# Fitting a helical minibinder to a bacterial AIG2-like domain

Target, a bacterial gamma-glutamylcyclotransferase AIG2-like domain-containing protein: MKVFVYGTLKPGEVNYSQCDRWVIEACPAIAMGQVYQLPFGYPAMVANGKGIVQGAVLSFADSAILQQLDEFEQHDPDVFQRYCPRLSPDAHHYQRRAIGVFNPEGISLGSVWTYLMTSTQVLQIGGVLVPSGNWRGIDIPPQMPSS

Starting binder, 74 residues: SPSEEEILAYVYNMIISMLEEAEALKAAGGGDDEAAARIAILISNASIALNIFAKNSDDPDQIEELRERLEALQ

Backbone model:
Amino acid sequence: MKVFVYGTLKPGEVNYSQCDRWVIEACPAIAMGQVYQLPFGYPAMVANGKGIVQGAVLSFADSAILQQLDEFEQHDPDVFQRYCPRLSPDAHHYQRRAIGVFNPEGISLGSVWTYLMTSTQVLQIGGVLVPSGNWRGIDIPPQMPSS
Amino acid sequence: SPSEEEILAYVYNMIISMLEEAEALKAAGGGDDEAAARIAILISNASIALNIFAKNSDDPDQIEELRERLEALQ
């Protein structure tokens, strides 16, 4: 089972240690879309075909890890409510979707799970486009899980 | 799920859109630092998308046409 990661779960990013003991293989990968920095300290990808997102594919033994990743991607509702007090709680939810993913040489890696937001969600939250498509964590220790 | 053919058409349209925007910005003078930065990002993204397209397309004339347009921007 494979997951495309583009944020804090990437190898070398702050939350990779949350799942690294279950990762069989991690490979550089790219996907079609845009990635936005959220005001909460973590990113969101939109699968809009307007750019290139750079990340990694993480391989796992089975699909059991998806429940843990789904819980991890819920983040802290209190943090969300502080930054977006007028938004519905549903506005911070990622959707788990399968998307086409490629290696850096352009070879298809097939359809891979990832965590997406819609363009509407990112706009409402006040996300800032990462123009390179290569989100990198800031050097601030996290207080809680993020994606 | 989109078919491989649908994904490839999507990649093609993406490249065309990026080239058209970069060509338009360059024709408008390109002396603005913001425009130059945008052109550089479009060229970089189009180059990556074109490599994907070239690896998966069986139309060498279409690939060469896109490569020539991208090279003309650099």
């Amino acid at each position: 089972m494979k997951v495309f990661v583009y944020g804090t779960l990437k190898p070398g990013e702050v939350n990779y240690s949350q799942c690294d003991r279950w990762v069989i293989e991690a490979c550089p990968a790219i996907a079609m879309g845009q990635v936005y920095q959220l005001p909460f300290g973590y990113p969101a990808m939109v699968a809009n075909g307007k750019g290139i997102v750079q990340g990694a594919v993480l391989s796992f033994a089975d699909s059991a890890i998806l429940q843990q990743l789904d819980e991890f991607e819920q983040h802290d509702p209190d943090v969300f409510q502080r930054y977006c007090p007028r938004l519905s709680p549903d506005a911070h939810h990622y959707q788990r979707r399968a998307i086409g993913v490629f290696n850096p040489e352009g070879i298809s890696l097939g359809s891979v799970w990832t965590y997406l937001m819609t363009s509407t969600q990112v706009l409402q939250i006040g996300g800032v486009l990462v123009p390179s498509g290569n989100w990198r964590g800031i050097d601030i220790p996290p207080q809680m899980p993020s994606s | 799920s989109p078919s491989e053919e649908e994904i490839l058409a999507y990649v093609y349209n993406m490249i065309i859109s990026m080239l058209e925007e970069a060509e338009a910005l360059k024709a408008a003078g390109g002396g603005d630092d913001e425009a130059a930065a945008r052109i550089a990002i479009l060229i970089s993204n189009a180059s990556i998308a074109l490599n994907i397209f070239a690896k998966n397309s069986d139309d060498p004339d279409q690939i060469e046409e896109l490569r020539e347009r991208l090279e003309a921007l650099q």

The site combines hydrophobic strand residues of the target, including Ile30, Met32, Ile52 and Phe102, with its loops at Asn48–Gly51, Glu105–Ser108 and Pro131. Two binder helices lie against it. Every structure and binding effect here is inferred by computation, not observed in an experiment.

Each mutant is built on the running best, initially the starting binder, and compared with it. Replacements always refer to the binder.

## Contacts along both helices

Binder Tyr10, in helix 1, rests on target Met32 and Gly49 and hydrogen-bonds to the Asn48 and Gly49 backbone. What does p.Tyr10Val do?

Prediction: Affinity is much lower, and no reliable binding pose emerges. Valine's short reach and poor helix preference may both contribute.

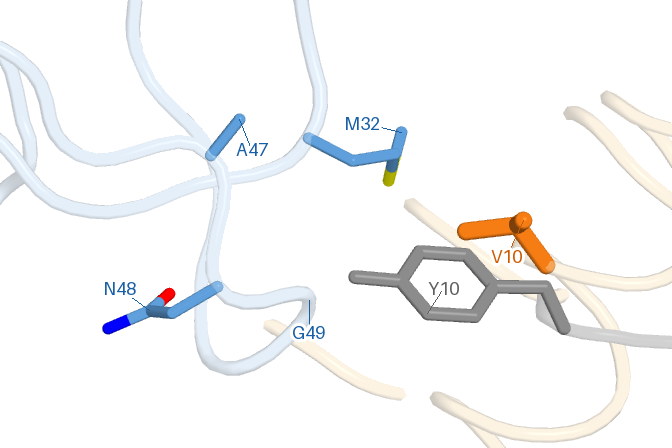
p.Tyr10Val near target Met32, Asn48 and Gly49, with the old side chain gray, the new one orange and target residues blue. Only one of the repeated predictions is pictured each time, with dashes for its possible hydrogen bonds; the text counts only contacts that most of the models share.

Binder Ile52, in helix 2, sits against target Ile30 and Phe102. How does p.Ile52Pro fare?

Prediction: It is computed to be very unfavorable, with no dependable pose. Proline lacks a backbone NH and probably distorts the helix at a hydrophobic contact.

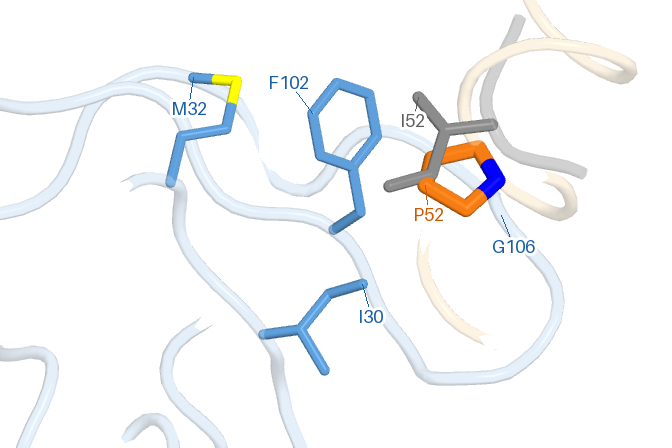
p.Ile52Pro with target Ile30, Met32 and Phe102.

Binder Ile7 grazes target Phe102, Asn51 hydrogen-bonds to the target's Glu105 backbone, and Lys55 lies along its Gly106 and Ile107. What follows from p.Ile7Glu + p.Asn51Asp + p.Lys55Ala?

Prediction: The combination is predicted to be very harmful, leaving the pose uncertain. Adding acids and removing lysine near a target glutamate could be costly, but no replacement is isolated.

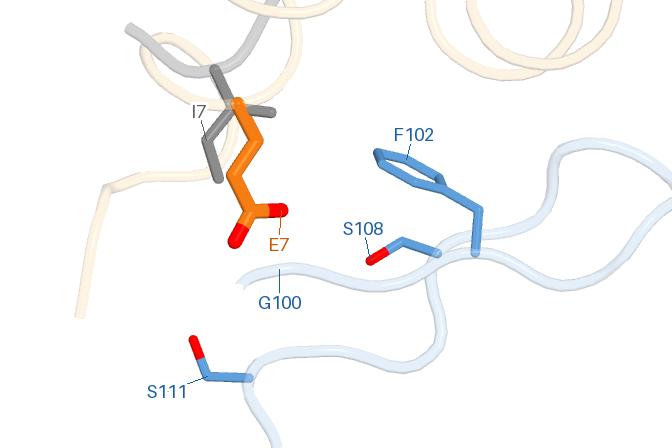
p.Ile7Glu with target Gly100, Phe102 and Ser108.

Binder Glu4 has no lasting target contact, while Asn45 touches target Ile52. What about p.Glu4Met + p.Asn45Tyr?

Prediction: Affinity is higher, and both replacements enter the running best. Met4 meets target Ser108, while Tyr45 covers target Gly51 and Ile52 and hydrogen-bonds to the Pro131 backbone. The pair probably helps by extending the interface, though their separate shares are unknown.

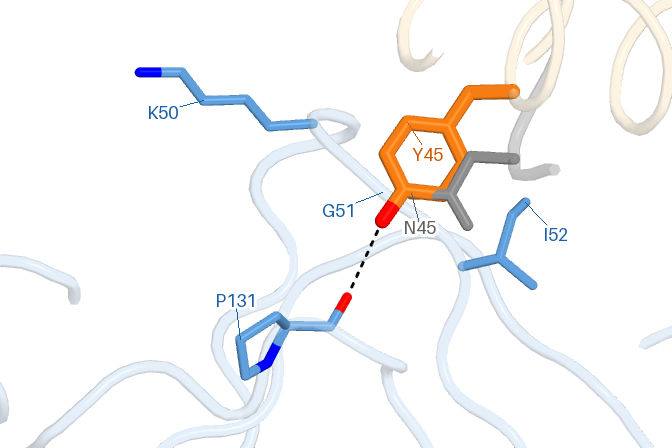
p.Asn45Tyr with target Gly51, Ile52 and Pro131.

## The patch around target Phe102 and Met32

Binder Ile7, in helix 1, now nestles against target Gly100 and Phe102. How does p.Ile7Lys compare?

Prediction: Affinity is far lower, without a credible pose. This nonpolar contact likely offers little to compensate a charged group for losing water.

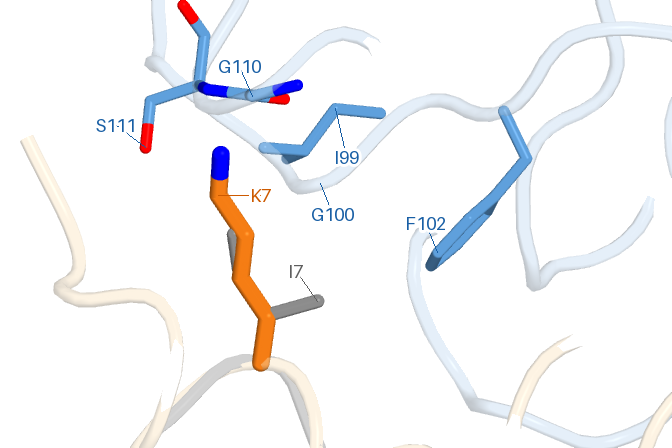
p.Ile7Lys, overlaid on the earlier pose, with target Gly100 and Phe102.

Binder Ile7 and Ile52 both touch target Phe102, while Asn56 touches target Ser108 and hydrogen-bonds to the Gly106 and Ser108 backbone. What comes of p.Ile7His + p.Ile52Phe + p.Asn56Ser?

Prediction: The trio is computed to be strongly unfavorable, and placement is unreliable. The rings may crowd the patch, or serine may fall short of the loop.

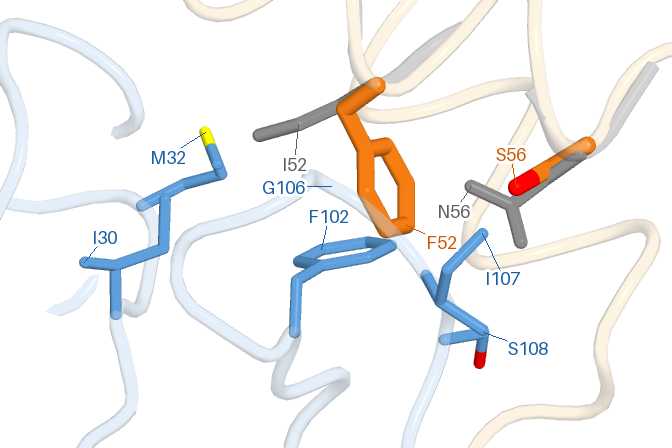
p.Ile52Phe + p.Asn56Ser, overlaid on the earlier pose, with target Ile30, Phe102, Gly106 and Ser108.

The same two binder isoleucines together cover target Ile30, Gly100 and Phe102. What is the effect of p.Ile7Thr + p.Ile52Lys?

Prediction: Affinity is much lower, with no convincing pose. Both replacements bring polar groups to a greasy surface, a plausible shared cause.

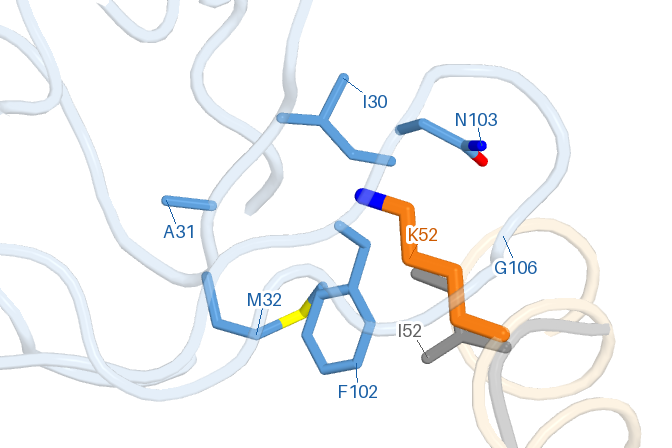
p.Ile52Lys, overlaid on the earlier pose, with target Ile30, Met32 and Phe102.

Binder Ile7 touches target Gly100 and Phe102, and Tyr10 rests on target Met32 and Gly49, now bonding to the Ala47 and Gly49 backbone. Where does p.Ile7Met + p.Tyr10Trp lead?

Prediction: The pair is predicted to be harmful. Met7 keeps only Phe102, and Trp10 retains the packing without the hydrogen bonds. Binder Tyr45 gains target Ser132 and Gly133, but binder Pro2, Met4 and Val11 lose contacts, suggesting that helix 1 seats less well.

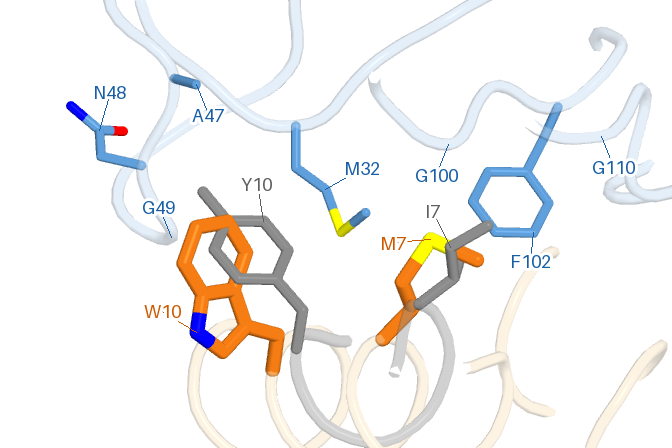
p.Tyr10Trp + p.Ile7Met with target Met32, Gly49, Gly100 and Phe102.

Binder Met4 touches target Ser108, and Tyr10 spans target Met32 and the Gly49 loop. What happens with p.Met4Glu + p.Tyr10Leu?

Prediction: Affinity is lower. Neither new residue holds a steady contact, and either loss could matter, although binder Ile7 gains target Ser111 and Val11 gains target Met32.

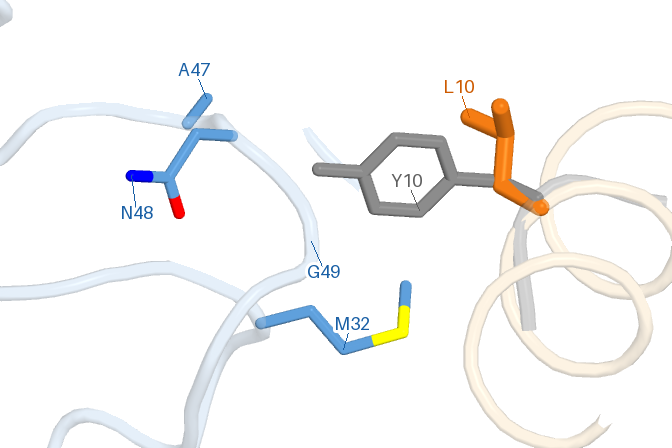
p.Tyr10Leu with target Met32, Ala47 and Gly49.

Binder Ile52 lies on target Ile30 and Phe102. What does its isomer do in p.Ile52Leu?

Prediction: The replacement is computed to be very unfavorable. Leucine keeps both partners and adds target Met32 and Gly106, while binder Tyr10 loses target Met32 and Gly49. Isoleucine's particular branching may set how the helices sit, and more contacts need not mean a better fit.

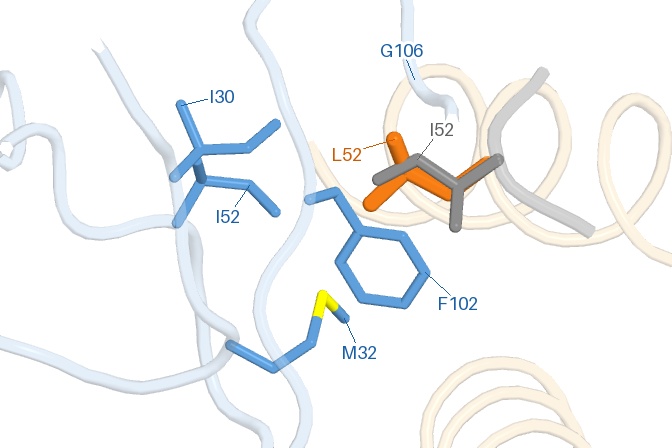
p.Ile52Leu with target Ile30, Met32, Phe102 and Gly106.

## Binder position 14 and the target's Glu105 loop

Binder Pro2, in a loop, touches target Ala98 and Ser111, bonding to the latter through its backbone. Binder Met14, in helix 1, reaches target Met32, Gly49, Gly51 and Ile52. How does p.Pro2Thr + p.Met14Leu perform?

Prediction: Affinity is lower. The pose shifts, Thr2 has no steady partner, and Leu14 keeps only target Gly51 and Ile52. Contacts gained elsewhere apparently fail to offset these losses.

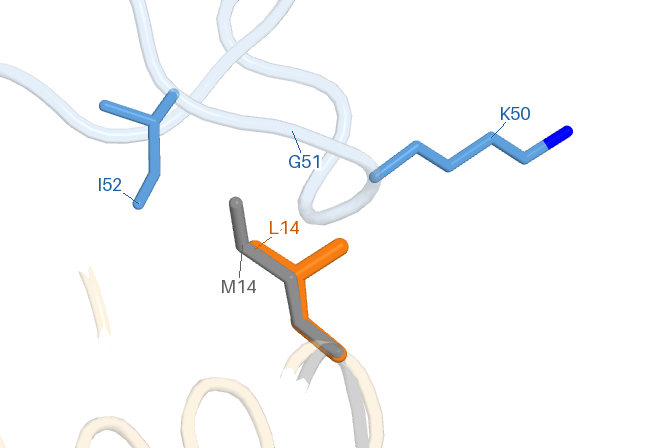
p.Met14Leu with target Lys50, Gly51 and Ile52, the old binder overlaid on the new pose.

Binder Met4 and Asn56 both meet target Ser108, and Met14 lies against target Met32 and the Gly49 loop. What results from p.Met4Tyr + p.Met14Gln + p.Asn56Tyr?

Prediction: This mutant is predicted to be very harmful, and its pose is unresolved. Glutamine makes a hydrophobic contact polar, while the tyrosines may crowd Ser108. Either could be responsible.

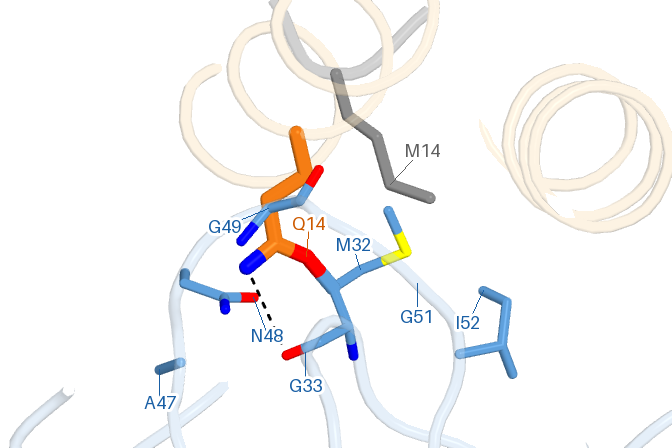
p.Met14Gln with target Met32, Gly49, Gly51 and Ile52.

Binder Lys55, in helix 2, lies along target Gly106 and Ile107 and now hydrogen-bonds to the Glu105 backbone. Binder Met4 touches target Ser108. What about p.Met4Tyr + p.Lys55Leu?

Prediction: Affinity is far lower, and no trustworthy pose appears. Leucine cannot supply lysine's hydrogen bond or charge, though Tyr4 may share the blame.

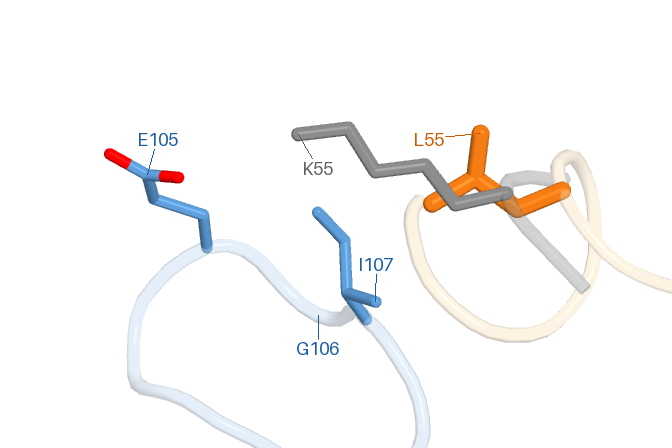
p.Lys55Leu with target Glu105, Gly106 and Ile107.

Binder Asn51, in helix 2, hydrogen-bonds to the target's Glu105 backbone. What does p.Asn51Glu bring?

Prediction: It is computed to be strongly unfavorable, with no secure pose. A carboxylate cannot donate a hydrogen bond as an amide can, and the target glutamate may repel it.

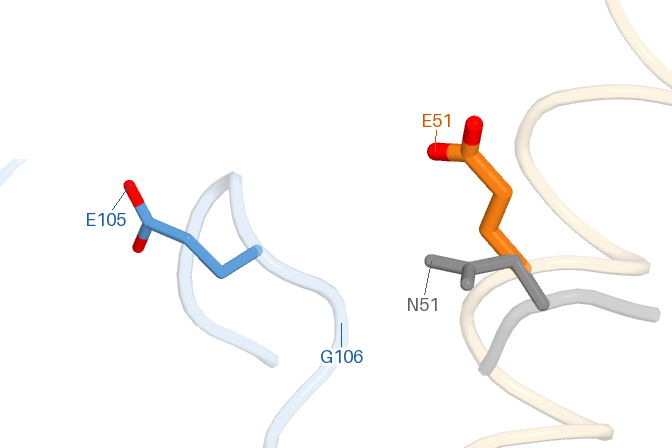
p.Asn51Glu with target Glu105 and Gly106.

Binder Ile7 touches target Gly100 and Phe102, Met14 lies on the target's Met32 patch, and Asn51 bonds to its Glu105 backbone. How does p.Ile7Leu + p.Met14Phe + p.Asn51Asp turn out?

Prediction: Affinity is much lower, and placement is doubtful. An acid at position 51 is again a suspect, but the reshaped hydrophobic residues could also fit badly.

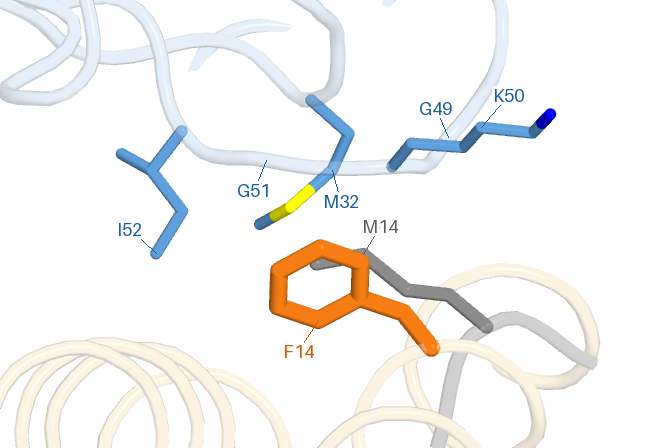
p.Met14Phe with target Met32, Gly49, Gly51 and Ile52.

Binder Lys55 combines a hydrogen bond to the target's Glu105 backbone with packing against Gly106 and Ile107. What is the effect of p.Lys55His?

Prediction: The replacement is predicted to be harmful. Histidine preserves the packing but drops the bond, probably because it is shorter and mostly neutral. Binder Pro2, Met4 and Ile7 also lose contacts, while Tyr45 and Ile48 gain some.

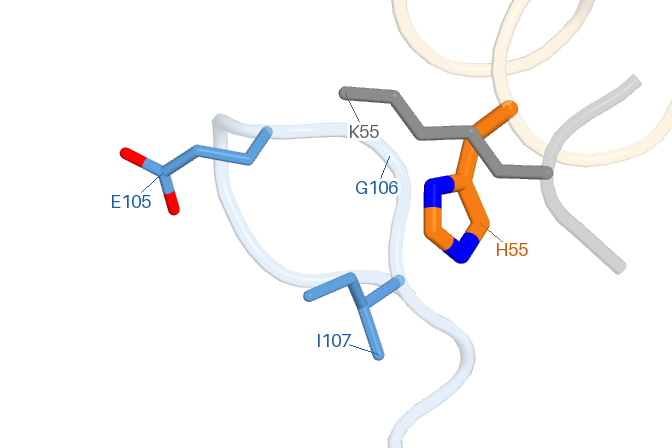
p.Lys55His with target Glu105, Gly106 and Ile107.

Binder Met4 touches target Ser108, while Lys55 and Asn56 bond to the backbone of that same loop. What follows from p.Met4Leu + p.Lys55Leu + p.Asn56Pro?

Prediction: Affinity is far lower, with no dependable pose. Losing the side chains that bond to the loop is a likely cause, and proline may disturb helix 2.

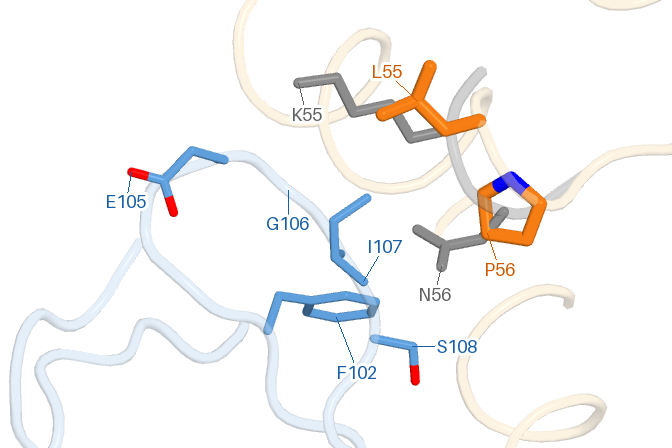
p.Asn56Pro + p.Lys55Leu, overlaid on the earlier pose, with target Glu105, Gly106 and Ser108.

## Helix 1 beside the target's Asn48–Gly51 loop

Binder Tyr10 rests on target Met32 and Gly49 and bonds to the Ala47 and Gly49 backbone. What does p.Tyr10Asp do?

Prediction: It is computed to be favorable, and Asp10 joins the running best. Aspartate only brushes target Met32, which binder Val11 now contacts. Tyrosine's bonds thus appear dispensable, but the contacts do not explain why aspartate gains where the mutants carrying valine, leucine or tryptophan lose.

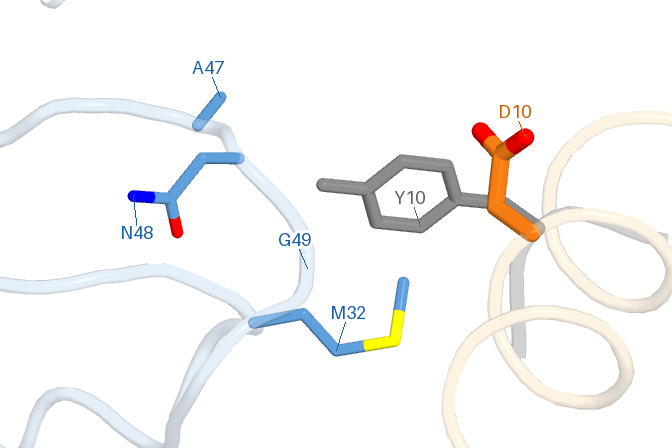
p.Tyr10Asp with target Met32, Ala47 and Gly49.

Binder Met14 reaches target Met32, Gly49, Gly51 and Ile52, whereas Ile15 and Ser17 have no steady target partners. How does p.Met14Ile + p.Ile15Thr + p.Ser17Asp fare?

Prediction: The set is predicted to be helpful, and all three replacements are kept. Ile14 touches target Met32 and Asn48, Thr15 still has no steady contact, and Asp17 meets target Lys50. Binder Met18 gains target Gly51, and binder Glu21 forms a salt bridge with Lys50. Acids around that lysine plausibly outweigh the nearby positive charge of binder Arg38, although no replacement can be credited alone.

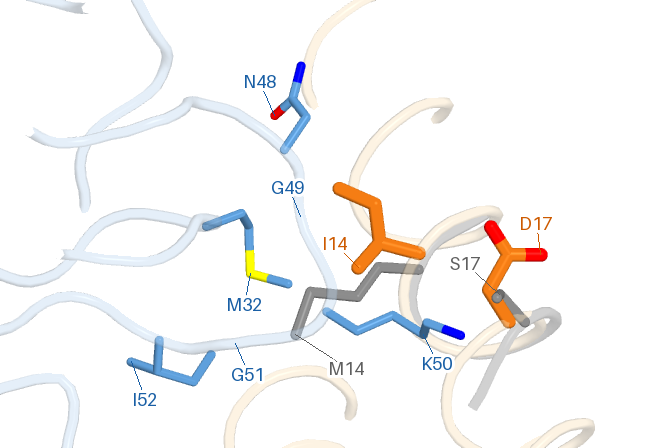
p.Met14Ile + p.Ser17Asp with target Met32, Asn48 and Lys50.

## What this target wants

The overall best carries p.Glu4Met + p.Tyr10Asp + p.Met14Ile + p.Ile15Thr + p.Ser17Asp + p.Asn45Tyr. Its interface is modelled with confidence, and its predicted affinity is much higher than the starting binder's.

Final binder: SPSMEEILADVYNITIDMLEEAEALKAAGGGDDEAAARIAILISYASIALNIFAKNSDDPDQIEELRERLEALQ

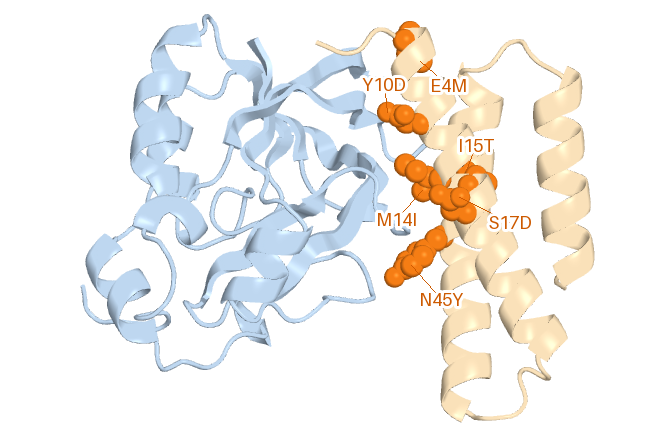
The final complex, with the target pale blue, the binder pale orange and side chains that differ from the start as orange spheres.

The predictions favor closely fitted hydrophobic side chains on the target's strands: binder Ile7 against Gly100 and Phe102, and binder Ile52 against Ile30 and Phe102. At the target's Glu105–Ser108 loop, they favor side chains able to donate hydrogen bonds to the backbone, namely binder Asn51, Lys55 and Asn56.

Around the target's Asn48–Gly51 loop, they favor binder Asp10, hydrophobic Ile14, and the acids Asp17 and Glu21 near target Lys50. Binder Tyr45 reaches toward target Pro131 and Met4 toward target Ser108. Of the retained replacements, only Asp10 has support in isolation.

The predictions argue against a charge at binder position 7, an acid at 51, losing lysine at 55, proline in the contacting stretch of helix 2, and even a change as small as leucine at 52.